The target is an archaeal GTP-binding protein.

Target sequence: MPKIFTSKIAVVGDQEIGKTSLLLKYSKNTFQENYKPTIGADFIIKEEKLANGDEFHLYLWDLAGHPSFAILRQYYMHGANGALVCFDLNNPVTFQSCENWLKDVFRIKPQKIPVILVGTKGDMEQKVPQTDIDAFCKEHGIIYMKTSSKNGENVKEVFMKMIDLILQQNKA

Starting binder sequence: MEERKMTIEEVEEKLRRIFRDARDDLKQVIRKEGEEEREEILRDFVRFQLLIYRPDVGRITPEQKERVIEKMLEELREIVEE

Structure prediction before any mutation:
Amino acid sequence: MPKIFTSKIAVVGDQEIGKTSLLLKYSKNTFQENYKPTIGADFIIKEEKLANGDEFHLYLWDLAGHPSFAILRQYYMHGANGALVCFDLNNPVTFQSCENWLKDVFRIKPQKIPVILVGTKGDMEQKVPQTDIDAFCKEHGIIYMKTSSKNGENVKEVFMKMIDLILQQNKA
Amino acid sequence: MEERKMTIEEVEEKLRRIFRDARDDLKQVIRKEGEEEREEILRDFVRFQLLIYRPDVGRITPEQKERVIEKMLEELREIVEE
């Protein structure tokens, strides 16, 4: 019988950077079950079928940055197997926030889970210097992927890469 | 990772532990809110945790799921009122 794996991926970053659009673009052509809590989170379950017949059930959540609920974030990130730390390539302030988002991820998950730095809105002018992105990734030992929800570039690839990183970590 | 499927009873017990762990933080958040907002926050917390640890897709009806949510919400209300 095919094996079913569950991977829980947190999607974090400042508001209005396109996290929800990324999740919706990724999910639109496959089966999903949606529970949408009313307190500032989008939640999507997506099933991925691999070539060998195995399945990954991806639990994806976009946690709201609303200050009133920040103290509860740890209970929403419980069980995360990986994280996407997102920023808007057209908005340098959102990139500057990534240091704090990454620190929060590793504070909540002291056993360092895989992280991908995700630059959103890649179809627009890139106002974040690539050298700054490269330095951030080198400093923290994480990889970077540029995405565009508008044209679909790298949207599926980000999630498939995260699955690969989670699998590699479990084999080491 | 591949996970064993949990029974409804196992999920409920997991949620009770989470509720106890989160009690003081939940009280801090809801203390600043009106009655309707407090209820909404607690209900969403229950629904979110159930979503994370839910039984297999298709094993319970929407009606059964709502009964679990209401049961666990009642228990959460009691915990945060202590």

All structures and binding outcomes here are computed predictions, not measurements.

The first design makes D25L+I41W in the starting binder, the initial reference. Binder D25, in helix 1, lies against target I71 and Y75 and hydrogen-bonds to Y75; binder I41, in helix 2, meets target F69. Given these changes, the binder will likely bind far worse. No reliable bound arrangement emerges. Either the loss of a hydrogen-bonding group or the bulk of tryptophan could be responsible.

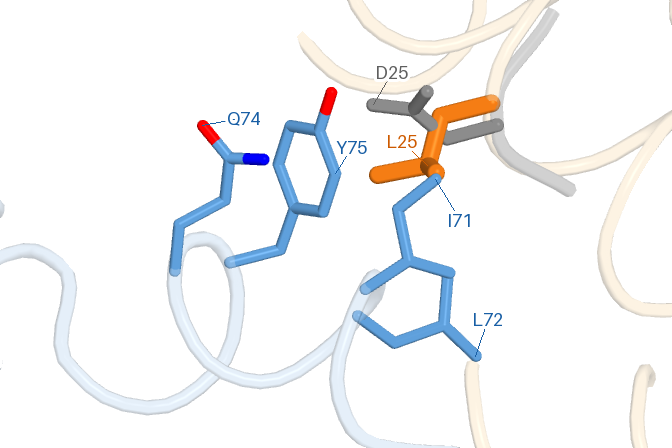
D25L overlaid on the reference pose near target I71 and Y75, with the old side chain gray, the new one orange and target residues blue. Throughout, dashed lines are the polar contacts of just the one model drawn; the description keeps to bonds found in a majority of the models.

L26R+V29F changes two helix 1 residues that rest on target L72, with V29 also reaching target F69. The resulting complex is likely far looser than the reference. The binder cannot be placed with confidence, perhaps because this hydrophobic patch accommodates a charge or a larger ring poorly.

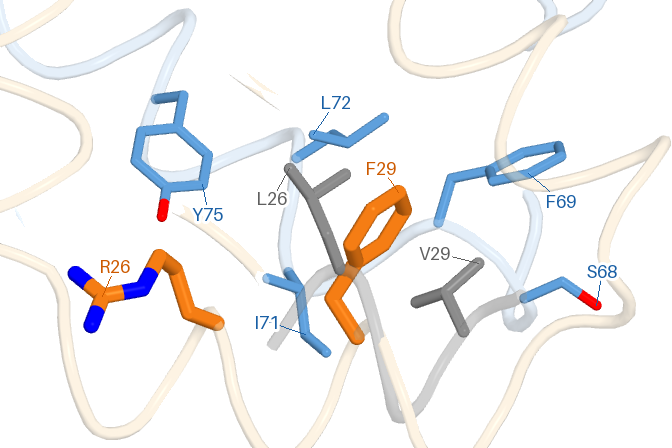
L26R+V29F beside target F69 and L72.

E3L+Q28K replaces E3, which forms a salt bridge from the binder's N-terminal loop to target K8, and Q28 in helix 1, which grazes target I71. The pair is predicted to be neutral for binding. L3 only brushes target I4, while binder D56 takes up the bridge to K8, possibly compensating.

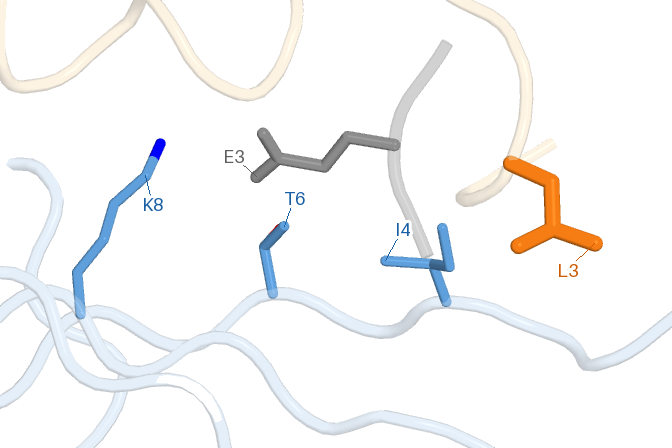
E3L near target I4, T6 and K8.

In M1L+L51I, the original M1 touches target N170 and shares a backbone hydrogen bond with target T6, while L51 in helix 2 contacts target Y35 and F43. The variant's predicted affinity comes out about even with the reference. Both replacements keep their packing partners, and the lost bond to T6 appears dispensable.

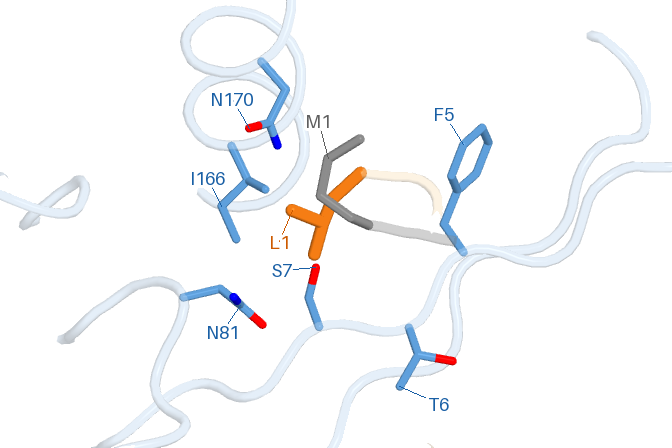
M1L near target T6 and N170.

F48L+Y53L removes two rings from helix 2: F48 sits against target W61 and Y76, and Y53 skims target H78. With these changes, the binder will likely bind no differently. L48 contacts target Y35, P37, I39 and Y76, and L53 has no lasting partner, suggesting that neither ring is essential.

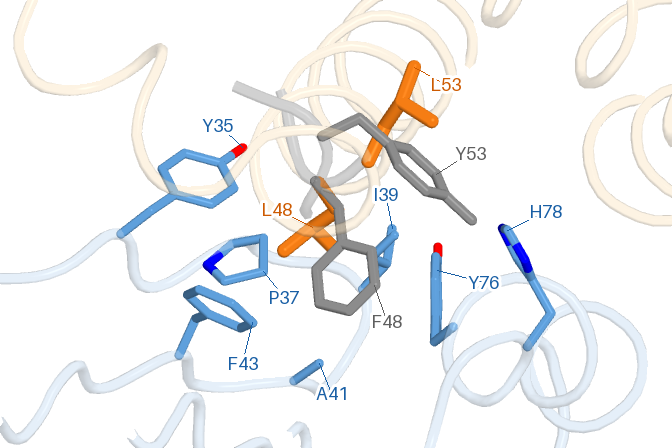
F48L+Y53L with target Y35, P37, I39, Y76 and H78.

F48G+R54E removes the side chain facing target W61 and Y76 and reverses the charge of a helix 2 residue that lightly touches target E33, I45 and Y59. The complex is likely tighter, and this design becomes the reference. G48 scarcely reaches target F43 and Y76, and E54 makes no stable contact. Elsewhere, binder E33 gains a hydrogen bond to target S68, binder Q49 settles against target Y75, and binder D56 pairs with target K8, although binder D44 loses some loop contacts. Removing bulk may let the helices seat differently, but neither change is tested alone.

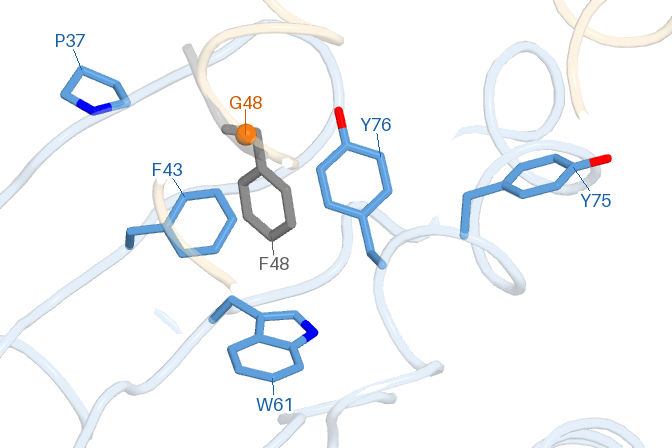
F48G facing target F43, W61 and Y76.

F45T+Y53K alters helix 2, where F45 lies against target Y75 and Y76, and Y53 grazes target K8, H78 and G79. The pair is predicted to be strongly unfavorable for binding. The binder shifts: T45 meets target L72, K53 has no steady partner, and helix 1 rearranges its contacts. Threonine is probably too small to fill the space beside the tyrosines.

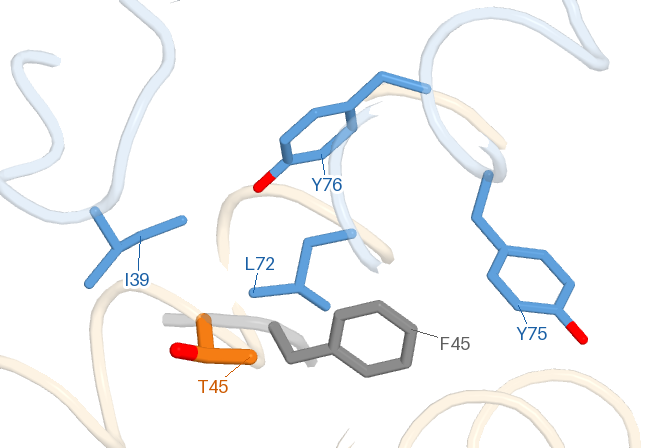
F45T among target L72, Y75 and Y76.

A22Y+D25L falls in helix 1. A22 touches target Y75, while D25 contacts target I71 and Y75 and here hydrogen-bonds to Q74 and Y75. Predicted affinity comes out far behind the reference. No dependable pose is found, as in the earlier design containing D25L. That points to a need for the aspartate, although tyrosine at binder position 22 could also crowd the site.

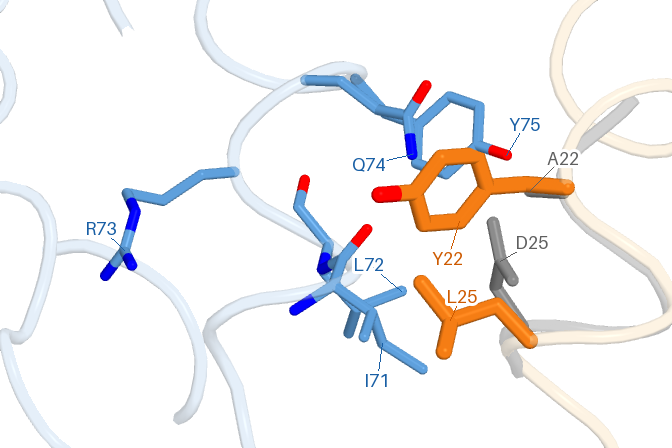
A22Y+D25L overlaid on the reference pose beside target I71, Q74 and Y75.

D25E+I52Y lengthens that same aspartate and replaces I52 in helix 2, which contacts target F43 and Y76 and bonds through its backbone to target K8. Given this pair, the binder will likely bind far worse. Y52 keeps the K8 bond and adds hydrogen bonds to the backbone of target Y75, Y76 and G79. However, the binder shifts, E25 moves to target S68 and F69, and binder A22 and L26 lose their packing on target Y75 and L72. The new bonds apparently cannot offset the disturbance of helix 1.

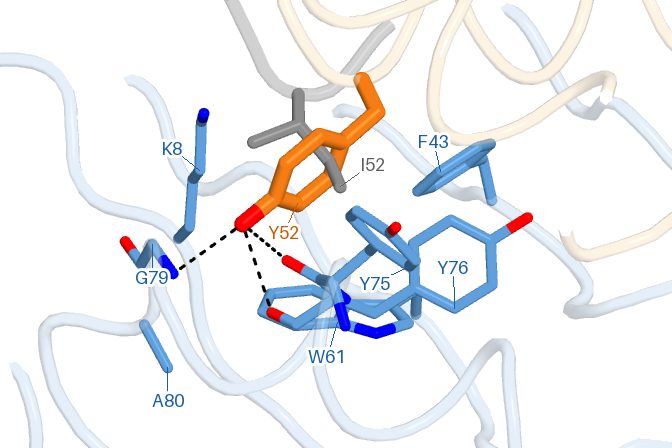
I52Y with target K8, W61, Y75, Y76 and G79.

V11L+L51F combines a helix 1 position lacking steady target contact with L51, which now rests on target K36 and F43. The complex is likely tighter, and both changes are carried into the new reference. L11 stays out of contact, whereas F51 spreads across target F43, I44, I45, Y59 and W61. Binder E40 and D44 also gain contacts with target T38 and P37, respectively. A broad ring plausibly suits this hydrophobic strand surface, though L11 may contribute within the binder.

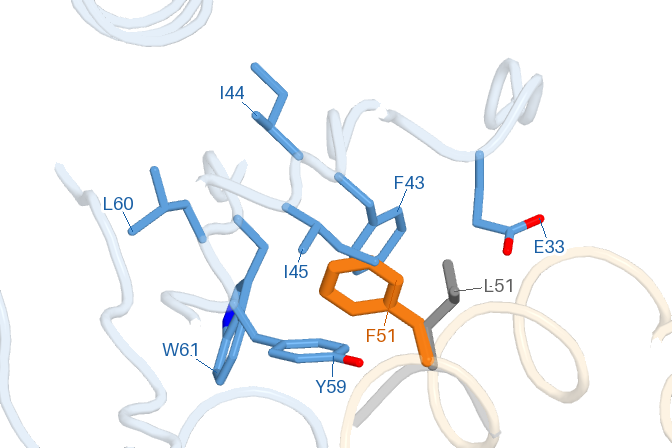
L51F against target F43, I44, I45, Y59 and W61.

V29T+D44T changes V29, which touches target F69 and L72, and D44 in helix 2, which lies along target P37 to I39 and hydrogen-bonds to T38 and the loop backbone. The pair is predicted to be unfavorable for binding. T29 retains only L72, and T44 merely brushes target I39 and Y76. Losing the carboxylate's hydrogen bonds is a likely cost, as is adding polarity beside F69.

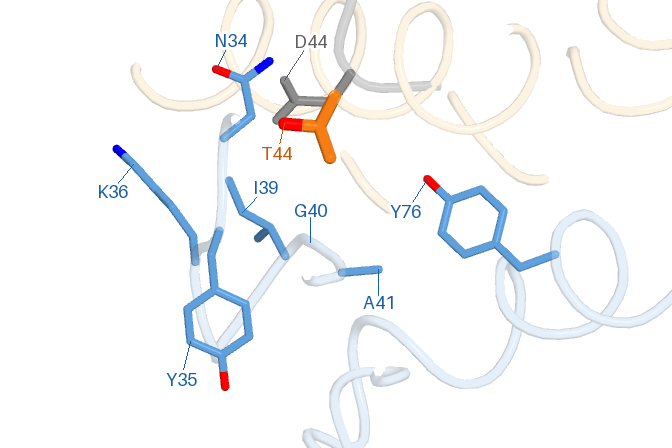
D44T near target Y35, I39 and Y76.

V29A+F45M trims the valine facing target F69 and L72 and replaces the ring facing target Y75 and Y76. The variant's modelled affinity falls far behind the reference. A29 keeps only L72 and M45 only Y75, so thinner hydrophobic packing from both helices probably explains the result.

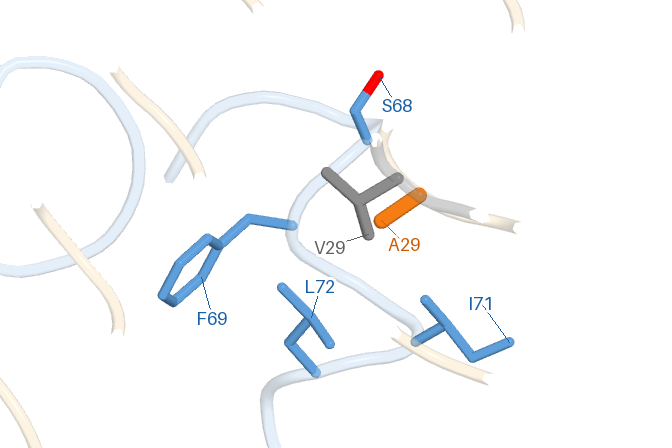
V29A beside target F69 and L72.

E2Y+D44E changes a binder loop residue with no stable partner and extends the aspartate that holds the target loop around T38. With these changes, the binder will likely bind about as well as the reference, which is retained. Y2 grazes target K3. E44 preserves the hydrogen bonds to the backbone of target T38 and I39, though binder E33 and E40 lose their bonds to the target. Either acidic side chain seems able to serve this loop.

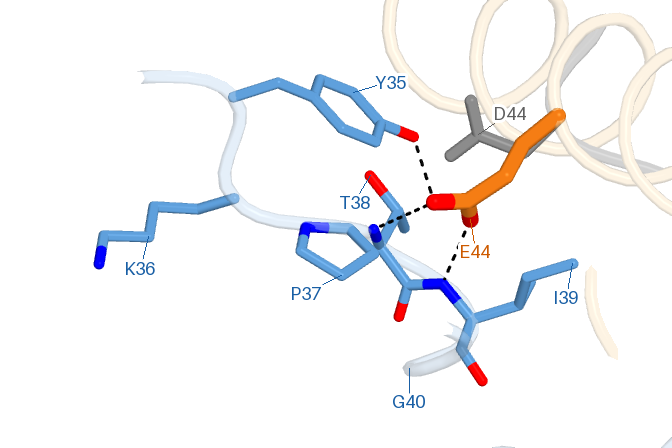
D44E along target Y35, P37, T38 and I39.

R47S+P55L affects helix 2, where R47 leans on target Y35 and P55 on target T6 and Y59. The complex is likely looser than the reference. L55 keeps the same partners, but S47 loses contact, and binder E40 and D44 give up contacts with target T38 and P37. The long arginine may help hold that loop, although replacing proline could also alter the binder's backbone.

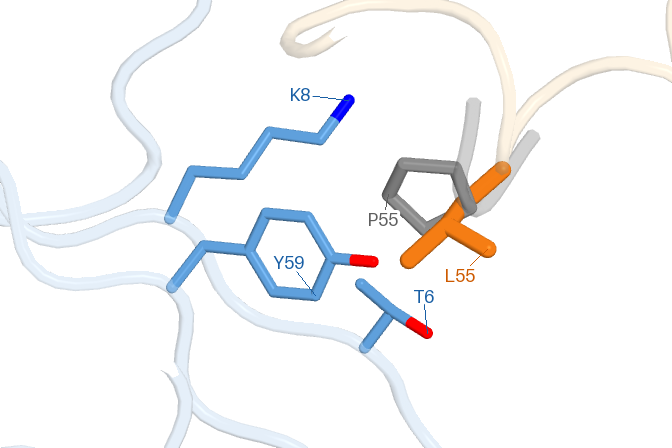
P55L near target T6 and Y59.

D25E+Q49E changes two residues that contact target Y75: D25 hydrogen-bonds to it and also touches target I71, while Q49 in helix 2 bonds to its backbone. The pair is predicted to be strongly unfavorable for binding. No trustworthy pose is available to explain this. Glutamate cannot donate a hydrogen bond as glutamine can, and the longer acid at position 25 may fit poorly.

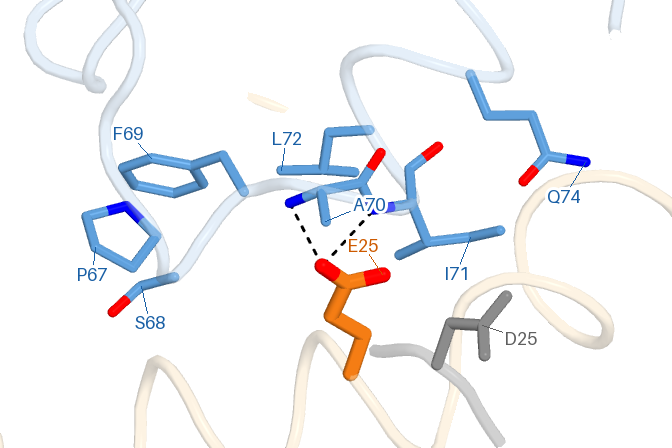
D25E near target S68, F69, I71 and Q74.

The best design carries V11L+F48G+L51F+R54E and is predicted to bind far better than the starting binder.

Final binder sequence: MEERKMTIEELEEKLRRIFRDARDDLKQVIRKEGEEEREEILRDFVRGQLFIYEPDVGRITPEQKERVIEKMLEELREIVEE

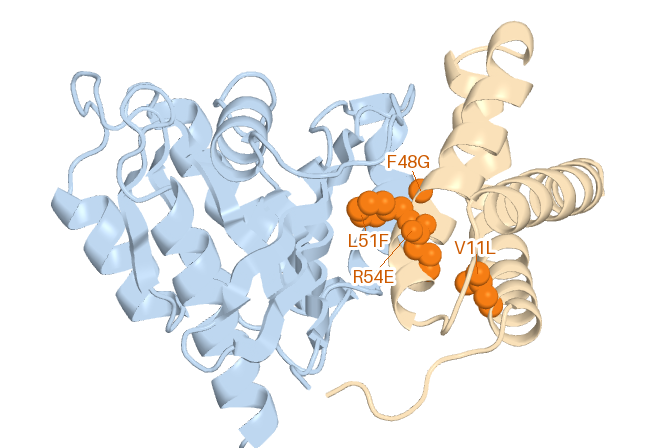
The final complex, with the target pale blue, the binder pale orange and side chains that differ from the start as orange spheres.

The predictions favor a binder that covers target F69, L72, Y75 and Y76 with closely fitted hydrophobic residues: a small A22, aliphatic L26 and V29, and aromatic F45. Binder D25 and Q49 supply hydrogen bonds at target Y75. The target loop from Y35 to I39 is best served by an acid at binder position 44, supported by E40 and R47. On the target strands, the predictions favor an aromatic residue at binder position 51 beside I52, with D56 pairing with target K8. Binder position 48 needs no large side chain, and the N-terminal residues tolerate substitution.

The changes to avoid are those that disturb the fit around target L72 and Y75, or remove the binder's hold on the loop. Every design replacing binder D25, V29 or F45 is predicted to bind worse, although each carries a second change, so these individual preferences remain inferences.